The binder covered a surface of mixed character on a Bacillus toxin of the PemK/MazF family, part of a type II toxin-antitoxin system. Its second helix lay across nonpolar side chains and exposed backbone, with lysines at one edge, while its last helix covered a neighboring patch rich in rings. All structures and binding outcomes here were computed, not measured.

Target sequence: MKITVDKKVKKFYLAFSNTRKPKDSKWKPAVGHEIQVGKYCFFAIPTFNHINVSEVTTGLQVLKIPMTPSIYQKTLDKEDTLKLFESVGEDLIKIIKKQSAADLDKSLIENRRIIFSMLGEMPPIEVYDMEGAAE

Starting binder sequence: KKKKRRLRRMGYILRLFLESMKQDEEAKKAKKSKKYKSLMKQFLKLLDDDDDDDDDDEEFIRKVLAYWSGFSKILQ

Modelled complex:
Amino acid sequence: MKITVDKKVKKFYLAFSNTRKPKDSKWKPAVGHEIQVGKYCFFAIPTFNHINVSEVTTGLQVLKIPMTPSIYQKTLDKEDTLKLFESVGEDLIKIIKKQSAADLDKSLIENRRIIFSMLGEMPPIEVYDMEGAAE
Amino acid sequence: KKKKRRLRRMGYILRLFLESMKQDEEAKKAKKSKKYKSLMKQFLKLLDDDDDDDDDDEEFIRKVLAYWSGFSKILQ
């Protein structure tokens, strides 16, 4: 499978579920980079104590990378961060290959239907201008 | 000029985190707190310090990650 990390920063959406207060479940915006792996699309964004790697169309988390000093050191500039995200693509290939393509595609369709029924339609994913938005 | 230096001294990944928090409506409320404002002021002073010869110094990185943890506790 081909791995491509998009150099453009984009605004993505996480499916945030609150089981104690279901009406507080929402699309949570986050800023990061897209990781394309074959026909499947993921994104990587920093969260409070890790890098969250999620599937784009469902906003569901697939991987979690602890924000250790070593990982922070590999993410000091954009170029190194994109290289780290390429290595994440290798891990995503392993996850994709653990199941049949038909089962994975079916799971994505079902998950989208469930999540959209809970949260409504996902807002559009757009290029994010970090310099213009740095207020 | 201060702003450019601060952005250069914080890691790219932390910059993405802070941009994400600008997009979150719940985080916007938390950012108005005195606790958050005080912590951010201290962090910006760390970034303004001219005496650090190596921005990827292990001690500097641990301080940055401690501030990140502090922001996370307030914004979460």

Each candidate was built on the template, meaning the best design up to that point, and compared with it.

## Candidate 1: F17W, Q23T

Binder F17 rested on target P46, T47 and F48, while binder Q23 touched target K11, P29 and Y128, hydrogen-bonding to the lysine and tyrosine. Together, F17W and Q23T were a predicted gain for binding and entered the template. W17 kept target P46 and T47, and T23 kept its neighbors without the hydrogen bonds. Binder R62 reached target P69, but binder W68 and S72 lost their bonds to the target backbone. These contacts did not readily explain the gain.

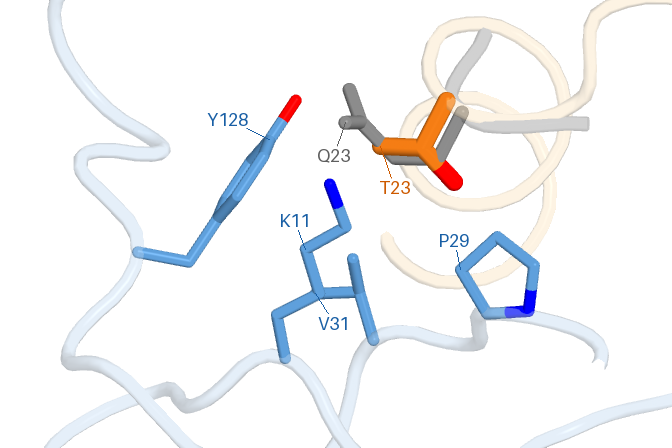
Q23T beside target K11, P29, V31 and Y128, with the old side chain gray, the new one orange and target residues blue. These views use one predicted model apiece and draw its polar contacts as dashes; a bond that most other predictions lack is treated as absent in the text.

## Candidate 2: E58L, S69K

In the last helix, binder E58 grazed target P69, and binder S69 had no stable partner. The E58L/S69K variant was modelled as equivalent to the template and was not kept. L58 settled on target P69 and K69 on target F48, while binder R62 left the proline, so the added packing may have been partly an exchange.

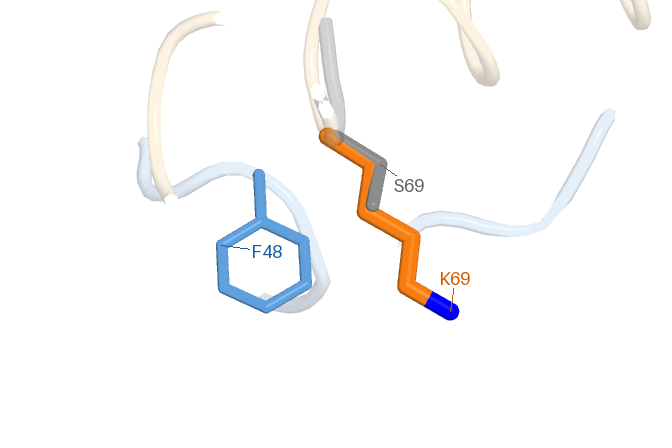
S69K beside target F48.

## Candidate 3: E19K, D24E, E26G

Binder E19 lay against target V31, Y128 and M130, hydrogen-bonding to the tyrosine. Binder D24 brushed target K28, and binder E26 formed a salt bridge with target K26. The variant was predicted to engage the target far less strongly than the template. E24 gained a salt bridge to target K28 and K19 bonded to the backbone of target M130, but G26 lost its bridge, and binder Y12 and R15 left M130. Those losses, or glycine's tendency to loosen a helix, may have outweighed the additions.

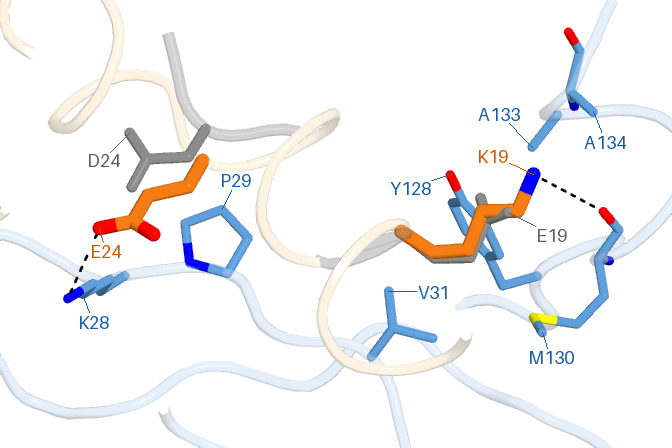
E19K and D24E among target K28, V31, Y128, M130 and A133.

## Candidate 4: S20T, D24N

Binder S20 sat on target A30 and hydrogen-bonded to the backbone of target V31, while binder D24 only skimmed target K28. With S20T and D24N in place, predicted binding stayed level, and the template stood. Threonine, which retains a hydroxyl, reproduced both serine contacts. N24 had no lasting partner, suggesting that the aspartate had contributed little.

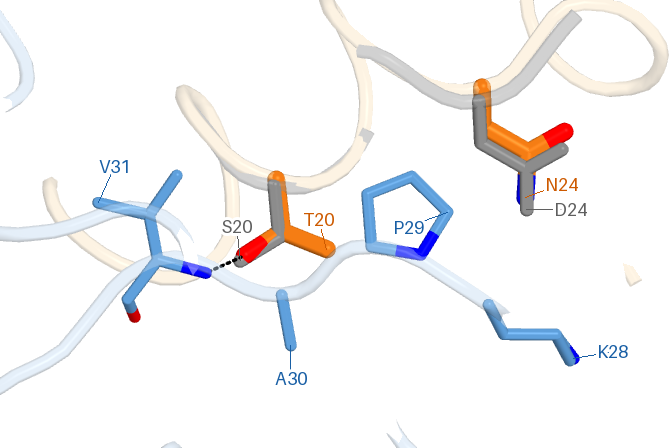
S20T and D24N near target K28, P29, A30 and V31.

## Candidate 5: E25P, D55V, E58L

Binder E25 and D55 had no regular target contact, and binder E58 grazed target P69. With these changes, the binder gripped the target better in the model and became the template. P25 stayed clear, V55 brushed target L76, and L58 brushed target P69 and Q73. The backbone of binder D56 regained a hydrogen bond to Q73. With so little new packing, the benefit may have come from reduced negative charge or a better-positioned loop.

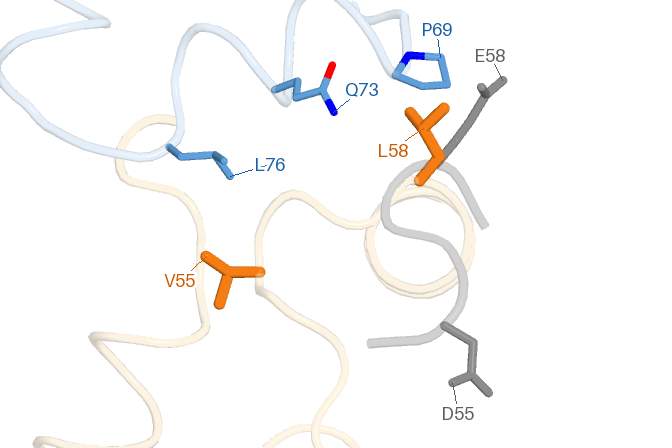
E58L and D55V near target P69, Q73 and L76.

## Candidate 6: R15F, S20I, K22N

Binder R15 lightly touched target M130 and G132, binder S20 bonded to the backbone of target V31, and binder K22 skimmed target Y128 and E131. The combination was a large predicted loss for binding. F15 packed against target M130 and I20 against target A30, V31 and P46, while N22 lost contact. Isoleucine cannot supply serine's side-chain hydrogen bond, a plausible cost, though binder G11 and I13 also separated from target Y72.

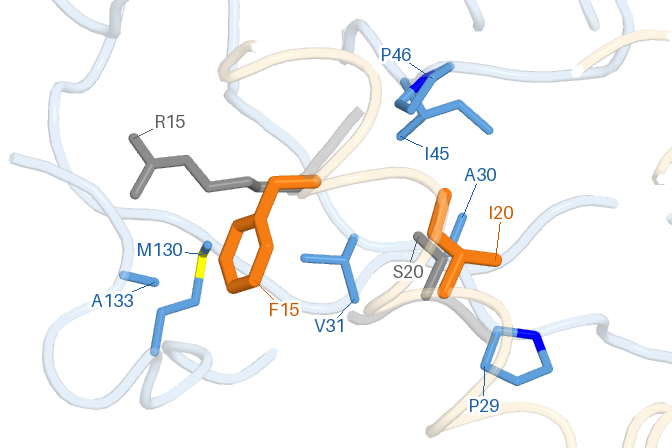
S20I and R15F with target A30, V31, P46 and M130.

## Candidate 7: L16I, L65A, W68S

Binder L16 nestled among target V9, G32, P46 and M130. Binder L65 covered target P69 and Y72, and binder W68 spanned target P46, T47, F48, M67 and Y72. This variant was computed to be a much weaker binder than the template. I16 traded target G32 for V31, but A65 lost both partners and S68 retained only target F48. Stripping two large nonpolar side chains from the last helix was the likeliest cause.

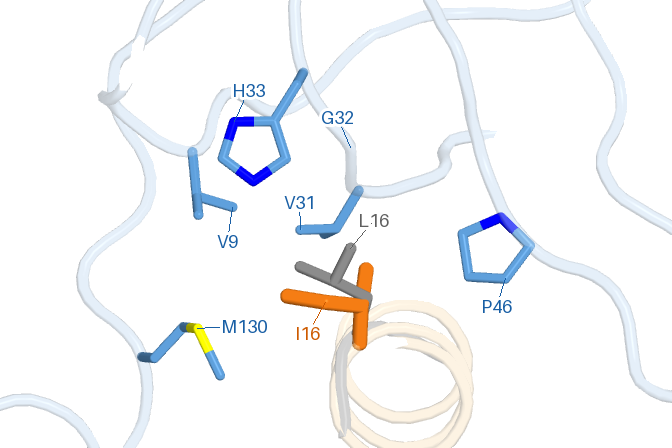
L16I among target V9, V31, G32, P46 and M130.

## Candidate 8: L16F, K22E, V64T

Binder L16 occupied the site between target V9, G32, P46 and M130, binder K22 lay near target Y128 and E131, and binder V64 leaned on target Y72. The variant engaged the target much less strongly in the prediction. F16 added target H33, E22 made no stable contact, and T64 only grazed Y72. Binder I13, W17 and W68 each lost a partner, perhaps because the ring crowded its site, although charge reversal near target E131 could also have mattered.

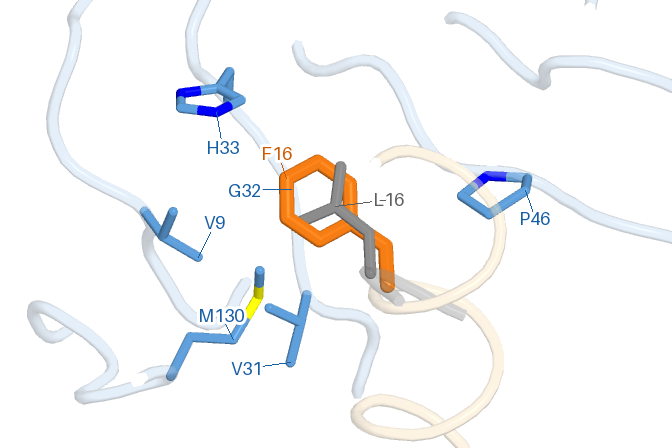
L16F among target V9, G32, H33, P46 and M130.

## Candidate 9: L7R, E19A

Binder L7 brushed target E131. Binder E19 touched target V31, Y128 and M130, close to the like charge of E131. With L7R and E19A, predicted binding fell. R7 found no partner, and A19 kept V31 and Y128 but lost M130 and the hydrogen bond to Y128. Binder D56 also lost its bond to target Q73. The cost could not be assigned to either change alone.

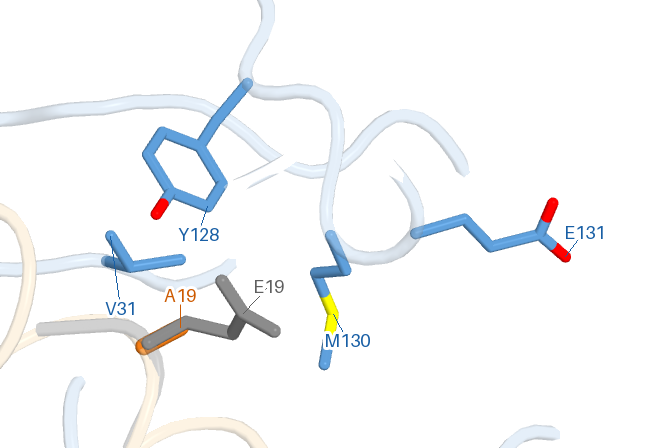
E19A beside target V31, Y128, M130 and E131.

## Candidate 10: K3D, G11E, E19D

Binder K3 formed a salt bridge with target E131, binder G11 bonded through its backbone to target Y72, and binder E19 contacted target V31, Y128 and M130. The modelled grip became far worse. D3 lost the bridge, E11 touched target Y72 and L76 without the bond, and D19 kept only Y128. Binder Y12 lost its backbone pairing with target T75, and binder I13 left target I51 and M67. A side chain in place of glycine may have displaced the start of the second helix.

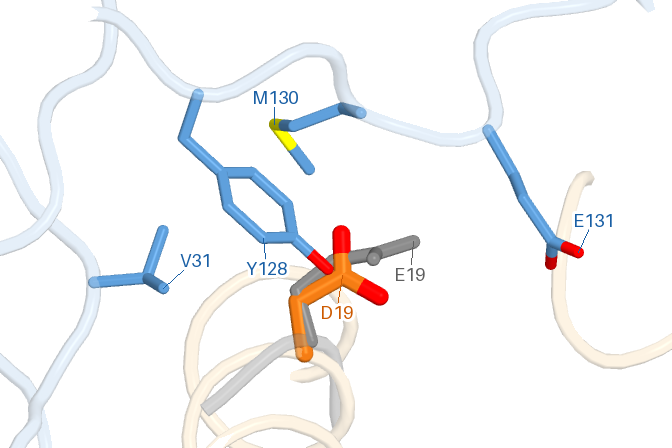
E19D beside target V31, Y128, M130 and E131.

## Candidate 11: L18F, S20T

Binder L18 had no consistent partner, while binder S20 met target A30 and the backbone of V31. The pair was predicted to be binding-neutral and was not adopted. F18 stayed off the target, and T20 again preserved the hydrogen bond, consistent with either small hydroxyl side chain suiting this site.

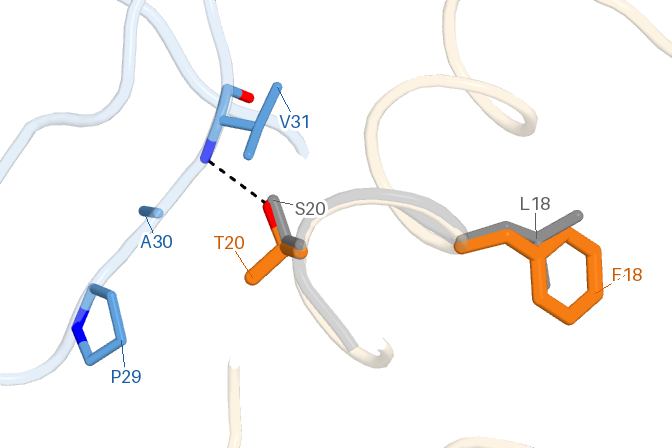
S20T and L18F with target P29, A30 and V31.

## Candidate 12: Y12H, L58D

Binder Y12 hydrogen-bonded to target H33, packed against H33, D77, K78, T81 and M130, and paired with the backbone of target T75 and L76. Binder L58 skimmed target P69 and Q73. Set against the template, the variant was a far weaker predicted binder. H12 kept the hydrogen bonds but lost packing on H33 and M130, and D58 only brushed Q73. Binder G11 and D56 lost their bonds to target Y72 and Q73, so the added charge beside an acidic binder loop may have mattered as much as the smaller ring.

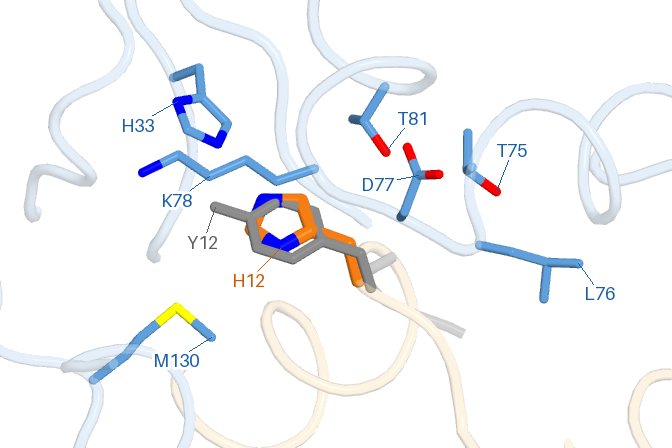
Y12H among target H33, T75, L76, D77, K78, T81 and M130.

## Candidate 13: E19A, D50T, S69K

Binder E19 touched target V31, Y128 and M130 near E131, binder D50 had no stable contact, and binder S69 grazed target F48. The variant was expected to engage the target more strongly and became the template. A19 kept V31 and Y128, T50 stayed clear, and K69 packed on F48. Binder K22 bonded to the backbone of target A133, and binder K3 reached target E135. Relief of repulsion near E131 may have helped, but E19A had accompanied a loss in candidate 9, so its effect remained uncertain.

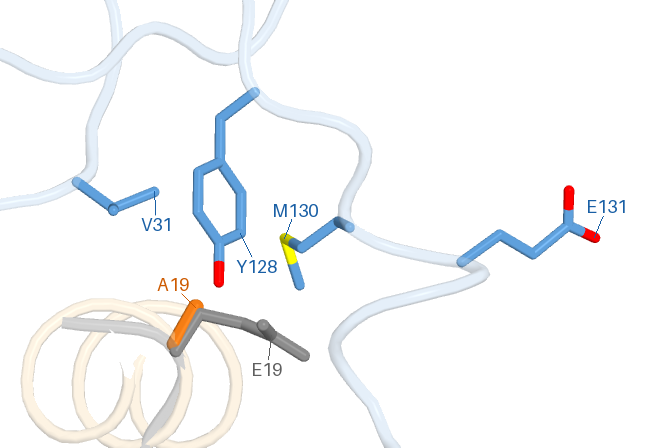
E19A near target V31, Y128, M130 and E131.

## Candidate 14: Y12Q, L16I, D24Y

Binder Y12 reached from target H33 to the T75–T81 stretch, binder L16 touched target V9, G32, P46 and M130, and binder D24 brushed target K28 and P29. Computed binding stayed level, leaving the template unchanged. Q12 lost target H33, T81 and M130 but kept the backbone pairing, and I16 met target V31, P46 and M130. Y24 packed on target K26 and K28 and hydrogen-bonded to K26. Either tyrosine at binder position 12 was dispensable or Y24 compensated.

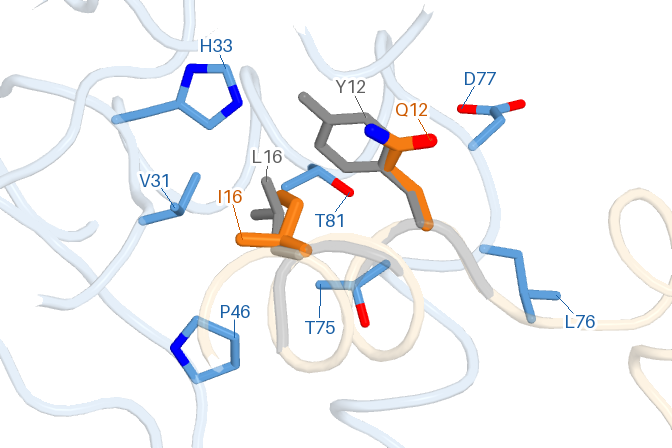
Y12Q and L16I with target V31, H33, P46, T75, L76 and D77.

## Candidate 15: L16A, K22E, I61F

Binder L16 filled the site beside target P46, binder K22 held target A133, and binder I61 lay on target P69, Y72 and Q73. With these changes, the predicted grip was much worse. A16 retained only P46, E22 lost A133, and F61 exchanged Q73 for target T68. Binder G11 and I13 left Y72. An underfilled nonpolar site was a plausible cause, though K22E had now accompanied two large losses.

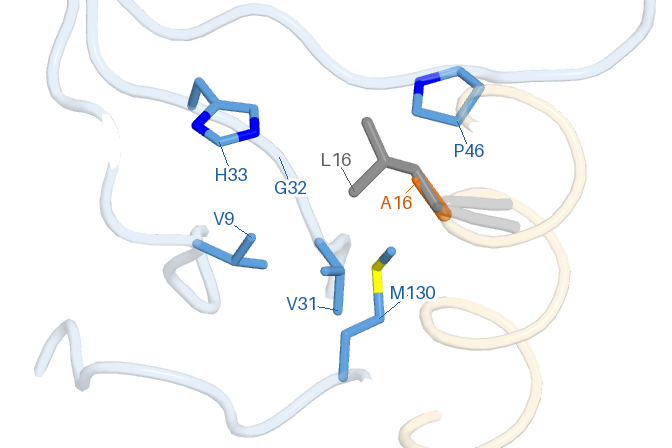
L16A among target V9, G32, P46 and M130.

## Candidate 16: T23E, W68F

Binder T23 touched target K11, P29 and Y128, and binder W68 stretched across target P46, T47, F48, M67 and Y72. The pair was a loss for modelled binding. E23 added a salt bridge to K11 and a hydrogen bond to Y128, but F68 merely brushed target T47 and N49. New polar bonds, which must compete with water, apparently could not replace the tryptophan's broad coverage.

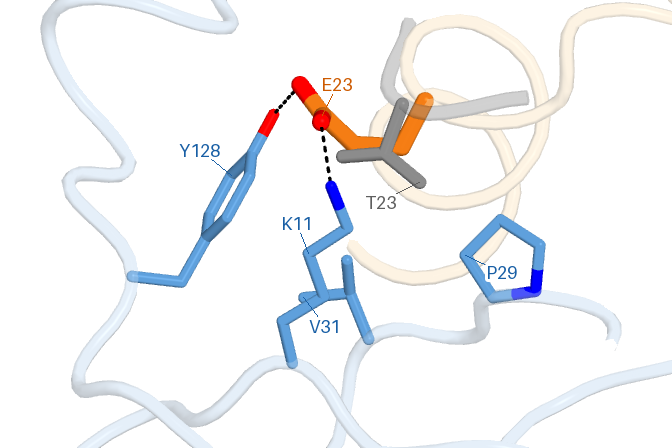
T23E beside target K11, P29, V31 and Y128.

## Candidate 17: Y12K, L65Q, K69E

Binder Y12 sat between target H33 and the T75–T81 stretch, binder L65 covered target P69 and Y72, and binder K69 touched target F48. The variant was predicted to be equivalent and was set aside. K12 kept all the tyrosine's contacts except target M130, Q65 exchanged its packing for a bond to the backbone of target M67, and E69 still met F48. A long, flexible chain could apparently stand in for the ring at binder position 12.

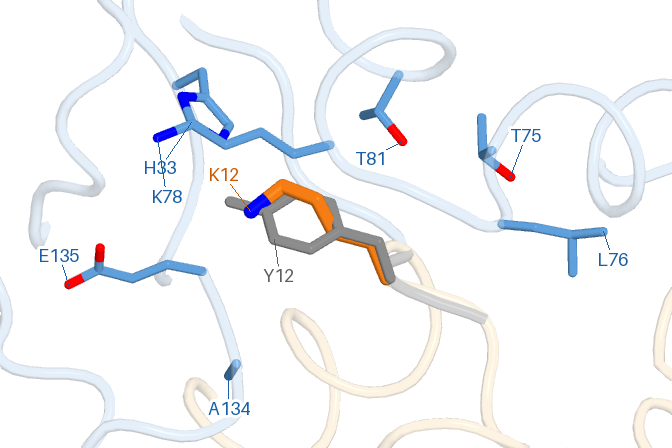
Y12K with target H33, T75, L76, K78 and T81.

## Candidate 18: I61M, W68Y

Binder I61 rested on target P69, Y72 and Q73, while binder W68 linked target P46–F48 with M67 and Y72. The variant engaged the target less strongly in the model. M61 lost P69, Y68 touched only target N49 and M67, and binder K69 left F48. Like phenylalanine, tyrosine seemed too small to span the patch.

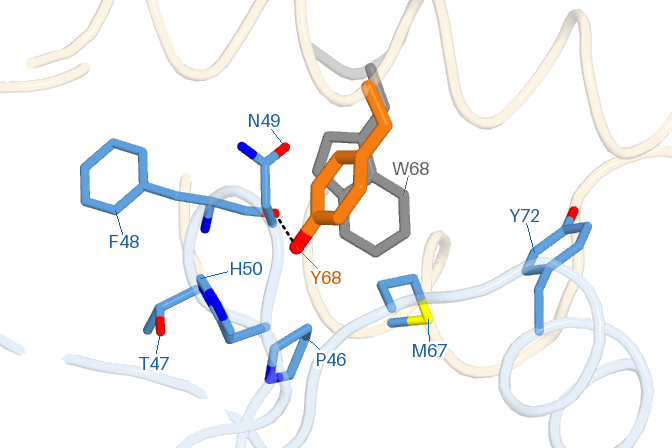
W68Y with target P46, F48, N49, M67 and Y72.

## Candidate 19: L65Y, W68M

Binder L65 lay on target P69 and Y72, next to binder W68 and its broad patch. With L65Y and W68M, predicted binding fell sharply. Y65 shifted to target M67, T68 and P69, while M68 kept only target M67 and Y72. Both M68 and binder K69 were out of contact with target F48, again suggesting a cost to uncovering that side of the patch.

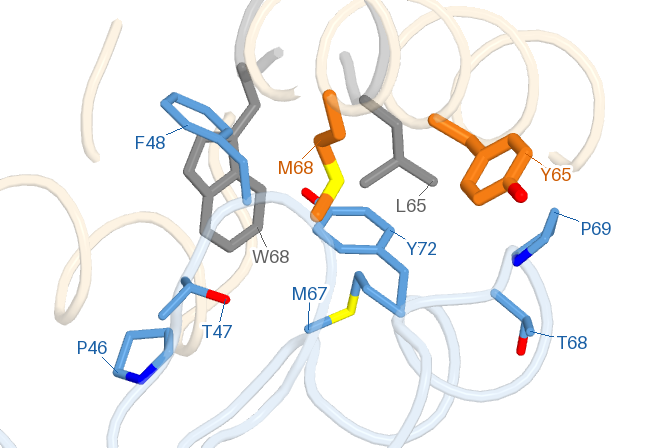
W68M and L65Y among target P46, F48, M67, P69 and Y72.

## What the predictions favor

The best design was candidate 13, carrying F17W, Q23T, E25P, D55V, E58L, E19A, D50T and S69K. It was predicted to bind far better than the start, with a confidently modelled interface. Its changes arrived in groups, so none earned individual credit.

Final binder sequence: KKKKRRLRRMGYILRLWLASMKTDPEAKKAKKSKKYKSLMKQFLKLLDDTDDDDVDDLEFIRKVLAYWKGFSKILQ

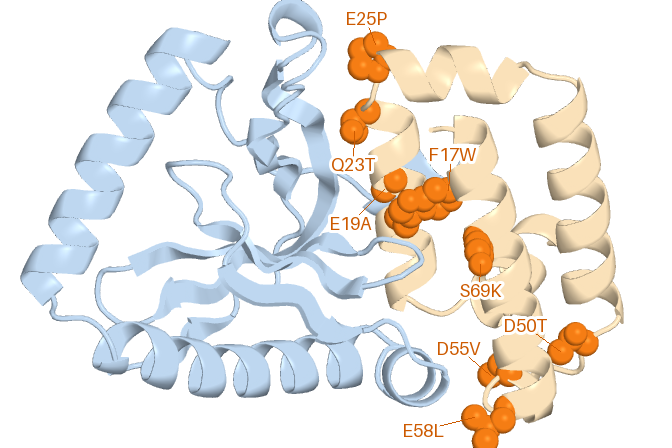
The final complex, with the target pale blue, the binder pale orange and side chains that differ from the start as orange spheres.

The predictions favored tryptophan at binder position 68, bridging target P46–F48, M67 and Y72, since every candidate that replaced it fared worse. Binder I61, V64 and L65 supplied aliphatic packing around target Y72, although a variant with glutamine at 65 held level.

On the second helix, they favored a medium aliphatic residue at 16 and serine or threonine at 20, facing the backbone of target V31. Binder G11 and the backbone of positions 12 and 13 fastened the helix to target Y72, T75 and L76, with binder I13, never varied, packing beside them. The side chain at 12 was more negotiable: variants with lysine or glutamine held level, though the one with histidine did not. Small residues at binder 19 and 23 sufficed against target Y128.

The predictions also favored keeping binder K3 and K22 near the target's acidic tail, and binder E26 opposite target K26, while shedding several other binder acids. Changes to avoid, all judged in combination, included shrinking binder W68, placing alanine or phenylalanine at 16, removing the hydroxyl at 20 and replacing G11. Extra salt bridges did not rescue candidates that gave up established packing.